# Reading a Binder Through Its Mutations: What Does This Target Ask For?

The target is N-(5'-phosphoribosyl)anthranilate isomerase from Pseudomonadota.

Target sequence: MILKNFLNGDNILVVSVKICGLKSKEVVDVAVRNGVTYAGFVFYPSSPRHVTISECVHLTDEIPKNVKIVAVTVDPTNKFLVSLSRLLKPDYIQLHGSESPNRTREIRDLTKTKIIKAISIEDKSDLDVGMNFLKSVDSLLFDTKPPKGKSFLPGGNALKFDWKILSYQEKLLGKINWFLSGGLNIDNISEAINITGAKTIDISSGVESSLGKKDPNKIKDFMKFINALNSGDVYERN

Starting binder sequence: DLEKKMKKIVFSFKLGMKSNKIMHRIKIDKGILTPEEDRQFHRDLRAVRRQFRKDLKAWYAEARRAAAQ

Modelled complex:
């Protein structure tokens, strides 16, 4: 019967994880040992997650090649980008500011580095603006637009957006690698994946004990959940 | 189409069930569940699976009937 085949079929989901805002060797080691695909480091002085280039070189010196280093920047200067590319040599530069499609292409050309462009989502029109970047980037990252009027960061504010918004561009998003970000945690990640079909997720505040302070146990629990979801647990293996 | 919708419904259910089982296992490994909470989880899991099978059959039968009209 066709219903039995659908219920018995094993649709293994493979989701890759980026953990962003890493600041200590201990936390980097926990993230890497527990199977992250992307390690994110923040180069924005106003962020509690901020690191310098020299700190990041130290933090990343023992990261294996299969873990991608992502340098998160906000409206960076060419001088900073040249130093970043020369000294750290990240696998990706993430642009989390007001960079235009033209500026994004300039940075890609200047640095010869893969680019992730963060798109701040509140409604469908924000998504449509994000589609203007498709020819300028290697990946998009969809994050929650920060609330107005209060102290806020470009990202990592522990807020989520209406994930159904992404369905409006499902066909175009099928043509590019993209990250789901914004308020993700162990309790909501399954719903987020179900609604969006995300194959790569970005988490920061959801594995912190307080703003900017990564919790090694939350990282372990989150990665244990994702690894088991990807069919790696004893329950799904015989 | 009808088959595509059924695939989405089944995927959503399987993801939810797997997620709940994984979270339950994490709580067991941490030693934070009472024996009654563990028994209640298993009762709830069986009830949810049974109800989903009923609902899916009913949904499919109704969807086929509507398509025939």
């Amino acid at each position: 019967m066709i219903l039995k085949n659908f219920l018995n079929g094993d649709n293994i989901l493979v989701v890759s994880v980026k953990i962003c805002g890493l600041k200590s060797k201990e936390v980097v080691d926990v993230a890497v040992r527990n199977g992250v695909t992307y390690a994110g480091f923040v180069f924005y002085p106003s962020s509690p997650r901020h690191v310098t280039i020299s700190e990041c070189v130290h933090l990343t010196d023992e990261i294996p090649k299969n873990v991608k280093i992502v340098a998160v920047t906000v409206d960076p200067t060419n001088k900073f980008l040249v130093s970043l590319s020369r000294l750290l040599k990240p696998d990706y530069i993430q642009l989390h500011g007001s960079e235009s499609p033209n500026r994004t292409r300039e940075i890609r050309d200047l640095t010869k580095t893969k680019i992730i462009k963060a798109i701040s989502i509140e409604d469908k029109s924000d998504l449509d603006v994000g589609m203007n970047f498709l020819k300028s980037v290697d990946s998009l990252l969809f994050d929650t637009k920060p609330p107005k009027g209060k102290s806020f960061l470009p990202g990592g504010n522990a807020l989520k957006f209406d994930w159904k918004i992404l369905s409006y561009q499902e066909k175009l998003l099928g043509k590019i690698n993209w990250f789901l970000s914004g308020g993700l945690n162990i309790d909501n990640i399954s719903e987020a994946i179900n609604i969006t079909g995300a194959k790569t997720i970005d988490i920061s505040s959801g594995v912190e004990s307080s703003l900017g302070k990564k919790d090694p146990n939350k990282i372990k629990d989150f990665m244990k959940f994702i690894n088991a979801l990807n069919s790696g647990d004893v329950y799904e293996r015989n | 189409d009808l088959e595509k919708k059924m695939k989405k419904i089944v995927f959503s259910f399987k993801l939810g069930m797997k997620s709940n089982k994984i979270m339950h296992r994490i709580k067991i490994d941490k030693g934070i569940l009472t024996p009654e909470e563990d028994r209640q989880f298993h009762r709830d899991l069986r009830a949810v699976r049974r109800q989903f099978r009923k609902d899916l059959k009913a949904w499919y039968a109704e969807a086929r009937r509507a398509a025939a009209q």

Every structure and every outcome below is computed: these are predicted changes in binding, and none has been measured.

## 1. Serine 19 to tyrosine

Should I prioritize serine 19 to tyrosine when choosing which binders to make? No, deprioritize it; predicted binding falls a long way below the parent sequence, which stays as it is. In the parent, the binder's Ser19, on helix 1, hydrogen-bonds to the target's Ser190 and rests against its Phe225. With tyrosine there, the model no longer settles on a confident placement, so there are no new contacts to read. A likely reason is size: tyrosine is far bulkier than the serine it replaces.

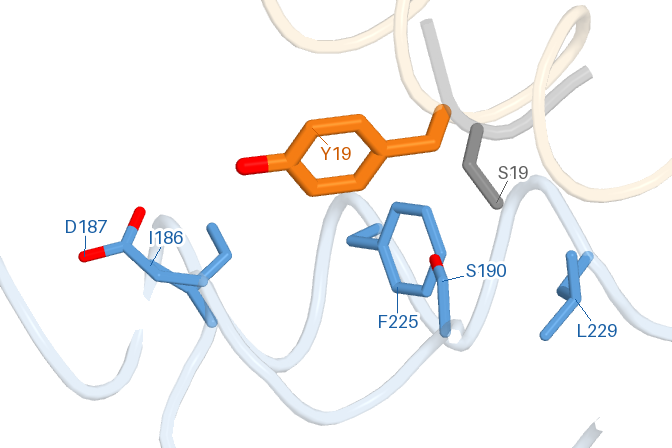
Serine 19 to tyrosine, with the old side chain in gray, the new one in orange and target residues including Ser190, Phe225 and Leu229 in blue. Here and below, any dashes link polar atoms that lie close in one sampled model; the description keeps to bonds found in a majority of the models.

## 2. Leucine 15 to serine

Hey, leucine 15 to serine: good idea or bad idea for binding? A bad idea; predicted binding drops sharply, and the parent sequence is kept. The binder's Leu15, in helix 1, lies against Asn194 and Leu229 of the target. Once serine takes its place, the complex cannot be modelled with confidence. Serine is small and polar, so it probably gives up the greasy bulk that leucine offers Leu229.

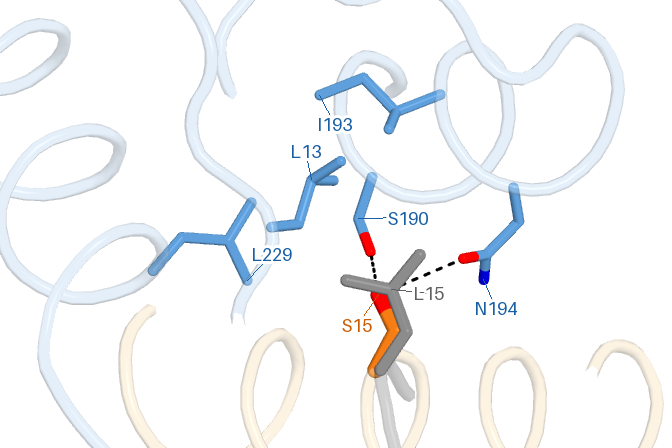
Leucine 15 to serine, shown with target residues Leu13, Ser190, Ile193, Asn194 and Leu229.

## 3. Lysine 57 to glutamine

Suppose lysine 57 to glutamine were present. Would this binder become a poorer binder of the target? No, it is predicted to be about as good as before, so the parent sequence carries on unchanged. Lys57 sits on helix 2, its side chain lying along the target's Leu3. Glutamine makes only slight contact there, and the binder's Met6 also loses its touch on Leu3. Since the prediction holds anyway, these contacts with Leu3 probably contribute little.

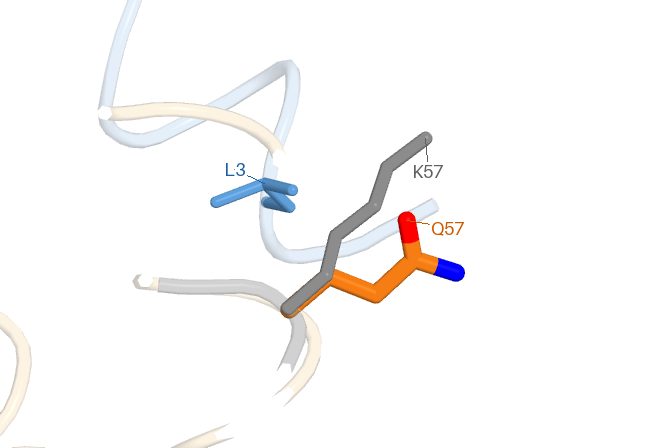
Lysine 57 to glutamine, shown with target residue Leu3.

## 4. Arginine 53 to asparagine

Is arginine 53 to asparagine likely to make the binder stickier toward the target? No, predicted binding is about unchanged, and the mutation is not carried forward. Arg53, on helix 2, only grazes the target's Leu7, and asparagine does the same. The swap removes a positive charge and much of the side chain's length, but neither seems to be doing much work at this spot.

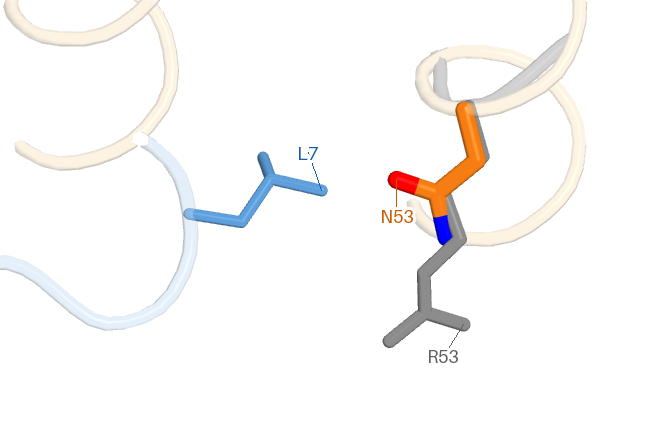
Arginine 53 to asparagine, shown with target residue Leu7.

## 5. Leucine 15 to lysine

True or false: leucine 15 to lysine would cost the binder some of its binding to the target. True; a large loss is predicted, and the parent sequence stands. This is the same helix 1 position as in the second round, where leucine meets the target's Asn194 and Leu229. Lysine is long enough to fill space, yet again the model finds no placement it trusts. Lysine's charge is the probable problem, being poorly suited to a spot beside Leu229.

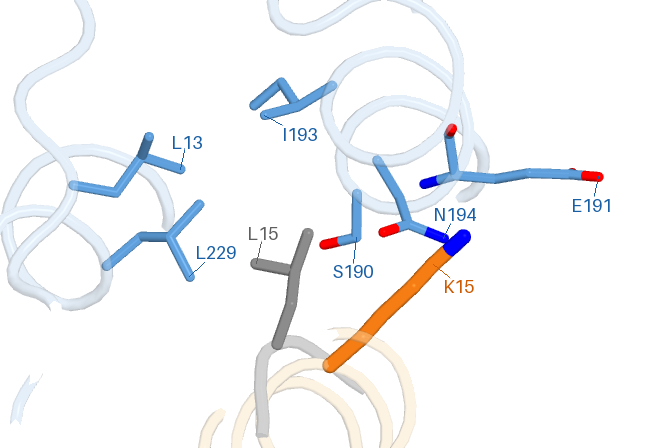
Leucine 15 to lysine, laid onto the earlier design's pose, with target residues including Leu13, Ile193, Asn194 and Leu229.

## 6. Isoleucine 22 to methionine

Should I prioritize isoleucine 22 to methionine when choosing which binders to make? No particular reason; predicted binding is about the same, and the parent sequence keeps its isoleucine. Ile22, on helix 1, nestles against the target's Phe225, Ala228 and Leu229. Methionine keeps the first two, gives up Leu229 and reaches Lys224 instead. Elsewhere, the binder's Lys8, Phe11 and Phe13 gain contacts while Lys14 and Ile26 lose some. Both side chains are hydrophobic and similar in size, which may be why the exchange comes out even.

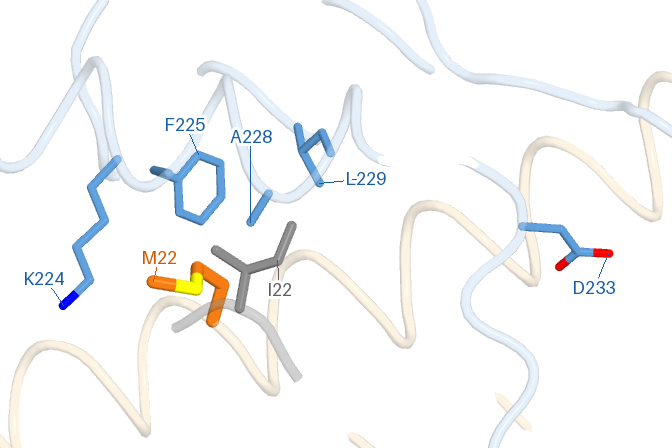
Isoleucine 22 to methionine, shown with target residues Lys224, Phe225, Ala228, Leu229 and Asp233.

## 7. Tyrosine 60 to phenylalanine

Hey, tyrosine 60 to phenylalanine: good idea or bad idea for binding? Neither, really; predicted binding holds about steady, and the parent sequence goes on as before. Tyr60, on helix 2, has only a fleeting contact with the target's Ile2, and phenylalanine has no lasting one. The binder's Val10 also loses its contact with Leu7. The mutation removes just a hydroxyl group, and from a residue that was hardly involved.

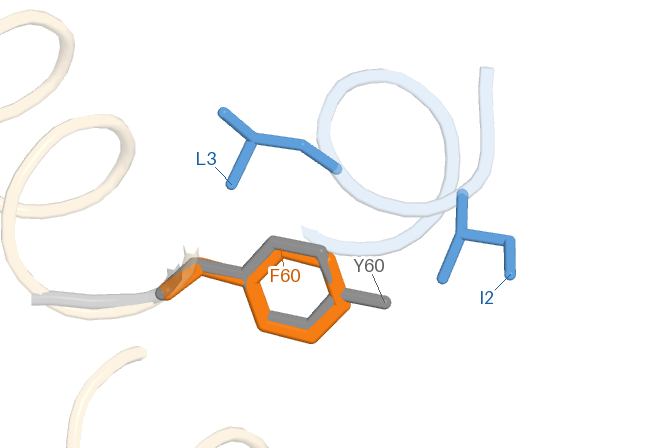
Tyrosine 60 to phenylalanine, shown with target residues Ile2 and Leu3.

## 8. Aspartate 29 to phenylalanine

Suppose aspartate 29 to phenylalanine were present. Would this binder become a poorer binder of the target? Yes, a much poorer one by prediction, so the parent sequence is retained. Asp29, toward the far end of helix 1, forms a salt bridge with the target's Lys224. Phenylalanine carries no charge and cannot replace that pairing, and the model loses confidence in the whole arrangement. The lost charge may be part of the reason, though the added aromatic bulk could matter as much.

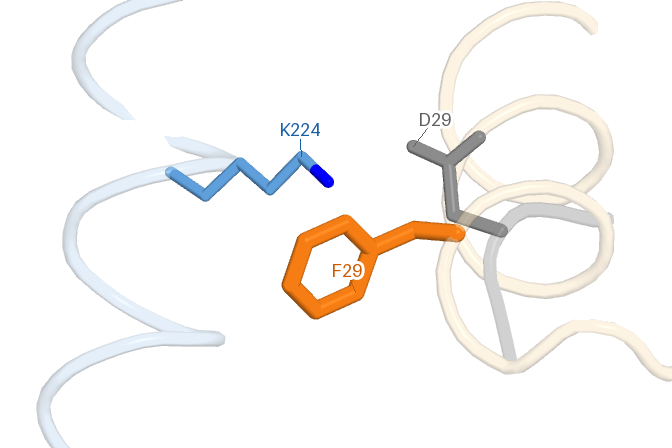
Aspartate 29 to phenylalanine, laid onto the earlier design's pose, with target residue Lys224.

## 9. Leucine 15 to valine

Is leucine 15 to valine likely to make the binder stickier toward the target? No, it is likely to be much less sticky, and the parent sequence keeps its leucine. Valine is just as greasy in character, so why the large predicted loss? It is shorter than leucine, and may not fill the space beside the target's Asn194 and Leu229. Once more, no trustworthy placement emerges, so this remains an inference.

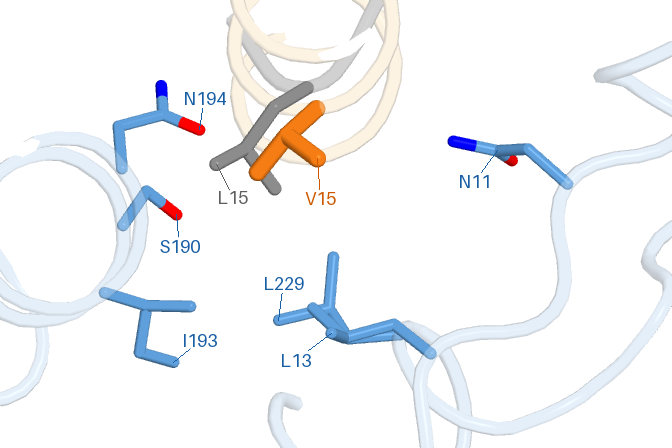
Leucine 15 to valine, shown with target residues including Leu13, Ile193, Asn194 and Leu229.

## 10. Serine 19 to glutamate

True or false: serine 19 to glutamate would cost the binder some of its binding to the target. True; the predicted loss is large, and the parent sequence is unchanged. The serine's hydrogen bond to the target's Ser190 and its contact with Phe225 give way to a complex the model cannot place confidently. Glutamate, like the tyrosine of the first round, is larger than serine, so crowding is a reason that fits both. Its negative charge may add to the trouble.

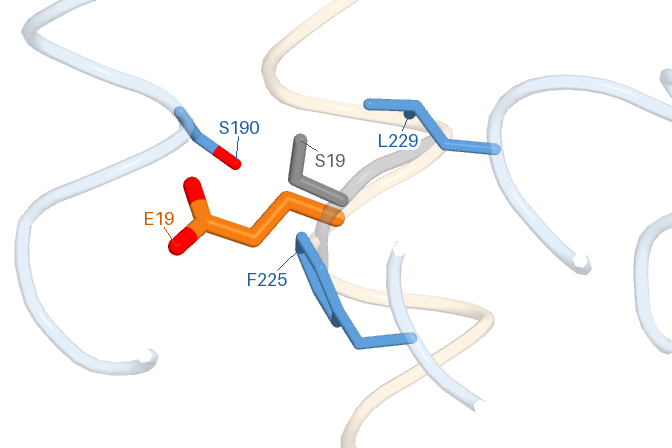
Serine 19 to glutamate, shown with target residues Ser190, Phe225 and Leu229.

## 11. Leucine 15 to methionine

Should I prioritize leucine 15 to methionine when choosing which binders to make? No, deprioritize it; predicted binding falls, though less severely than with serine, lysine or valine, and leucine stays in the parent sequence. This time there is a pose to read. Methionine leaves the target's Asn194 and Leu229 and lies against Leu13 and Ser190 instead. It is hydrophobic and comparable in size, so the difference in shape probably matters here.

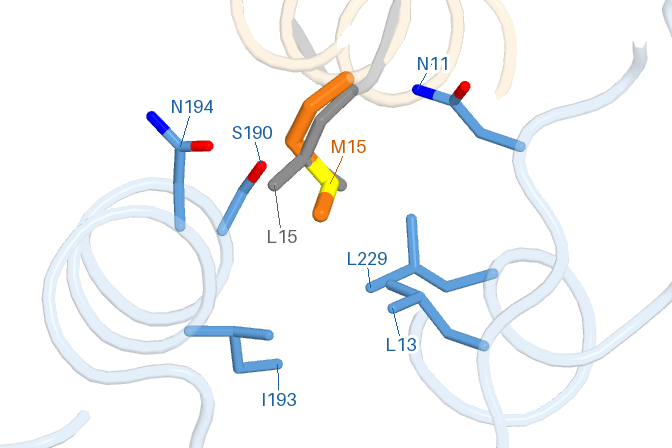
Leucine 15 to methionine, shown with target residues including Leu13, Ser190, Asn194 and Leu229.

## 12. Isoleucine 26 to methionine

Hey, isoleucine 26 to methionine: good idea or bad idea for binding? A good idea; affinity is predicted to rise, and the mutation is carried forward into a new parent sequence. Ile26, on helix 1, sits against the target's Lys224 and Phe225. Methionine keeps both and adds Asp221. Its longer, unbranched side chain probably allows the extra reach.

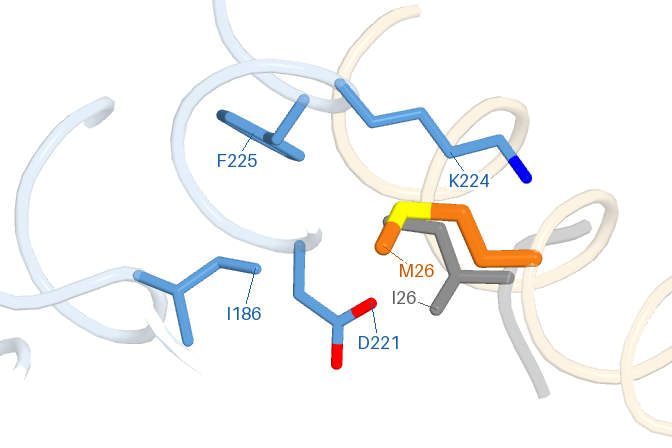
Isoleucine 26 to methionine, shown with target residues Ile186, Asp221, Lys224 and Phe225.

## 13. Methionine 6 to leucine

Suppose methionine 6 to leucine were present. Would this binder become a poorer binder of the target? No, it is predicted to be about as good as before, and the parent sequence, now with Met26, keeps Met6. Near the start of helix 1, this residue rests on the target's Leu3 and Phe6, and leucine touches the same two. One hydrophobic side chain seems to serve as well as the other.

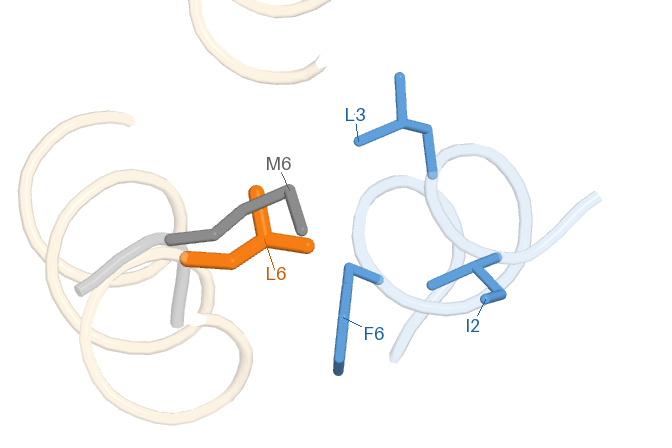
Methionine 6 to leucine, shown with target residues Ile2, Leu3 and Phe6.

## 14. Arginine 39 to lysine

Is arginine 39 to lysine likely to make the binder stickier toward the target? No, predicted binding is about unchanged, and the parent sequence keeps its arginine. Position 39, on helix 2, has no lasting contact with the target before or after. The mutation also preserves the positive charge, so there is little reason to expect a difference.

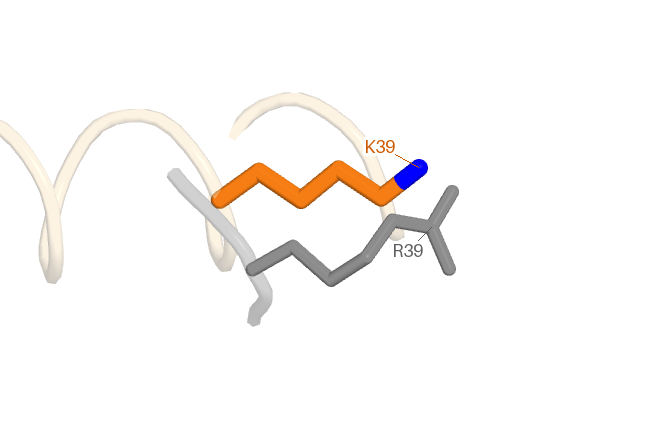
Arginine 39 to lysine, where no target residue is close enough to be drawn.

## 15. Alanine 61 to lysine

True or false: alanine 61 to lysine would cost the binder some of its binding to the target. False; it is predicted to gain binding, and the parent sequence now carries Lys61 alongside Met26. Yet position 61, on helix 2, has no steady target contact with either residue. The modelled pose shifts instead: the binder's Lys8 now hydrogen-bonds to the backbone of Asn194 and Phe11 meets Leu13, while Ser19 loses its hydrogen bond to Ser190 and Asp29 its salt bridge with Lys224. With contacts both won and lost, the gain has no clear explanation.

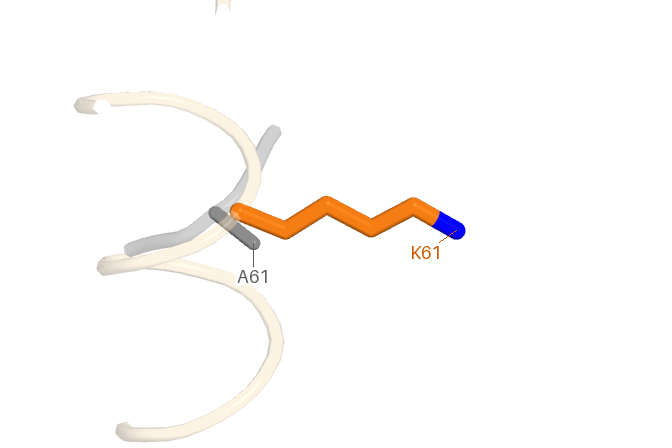
Alanine 61 to lysine, with the old binder laid onto the new pose and no target residue close enough to be drawn.

## 16. Lysine 30 to tyrosine

Should I prioritize lysine 30 to tyrosine when choosing which binders to make? No, deprioritize it; predicted binding falls steeply, and the parent sequence keeps its lysine. Lys30, on helix 1, forms a salt bridge with the target's Asp221. Tyrosine still hydrogen-bonds to Asp221 and lies against it, and the contacts of Ser19 with Ser190 and Asp29 with Lys224 return, though Lys8 loses Asn194. Losing the positive charge opposite Asp221 is a plausible cause, but the contacts alone do not account for so large a drop.

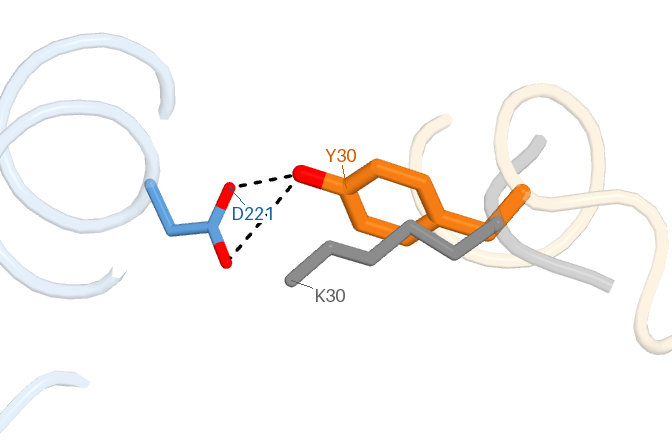
Lysine 30 to tyrosine, shown with target residue Asp221.

## The design that remains

The best design overall is the starting binder with two mutations, isoleucine 26 to methionine and alanine 61 to lysine. It is predicted to bind far better than the start.

Final binder sequence: DLEKKMKKIVFSFKLGMKSNKIMHRMKIDKGILTPEEDRQFHRDLRAVRRQFRKDLKAWYKEARRAAAQ

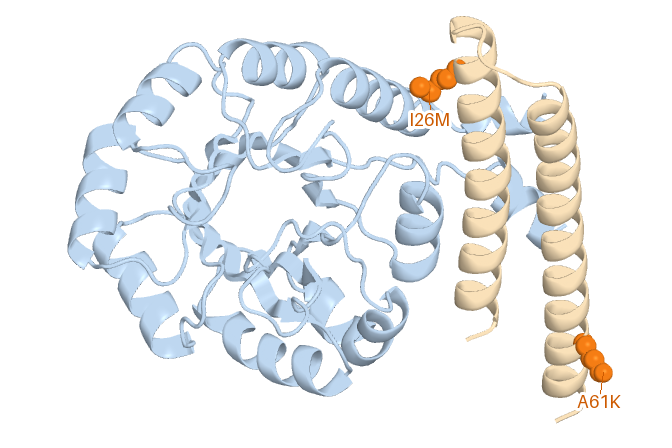
The whole final complex, with the target in pale blue, the binder in pale orange and the side chains that differ from the start as orange spheres.

## What this target wants from a binder

The predictions favor a binder whose first helix carries the interface. At its center, position 15 wants leucine: serine, lysine, valine and methionine all lose predicted binding, so neither greasiness nor size alone is enough. Position 19 favors something small, since tyrosine and glutamate both fare badly. Its hydrogen bond to the target's Ser190 looks less essential, being absent from the final design.

Around the target's Phe225, hydrophobic side chains suit positions 22 and 26. Isoleucine and methionine are interchangeable at 22, while methionine is the better choice at 26, where it also reaches Asp221. Near the target's Leu3 and Phe6, position 6 accepts methionine or leucine.

Charge matters at the far end of the helix, with some doubt. Lysine at 30 faces Asp221 and is worth keeping over tyrosine. Phenylalanine at 29 is best avoided, although the salt bridge from Asp29 to Lys224 is itself missing from the final design, so that bond cannot be the whole story.

The second helix is more forgiving. The mutations tried at 39, 53, 57 and 60 change little, and lysine at 61 helps without touching the target, a gain tested only with Met26 already present. What the predictions advise against is polarity, charge or a change of shape at 15, bulk at 19, and trading the charged residues at 29 and 30 for aromatic ones.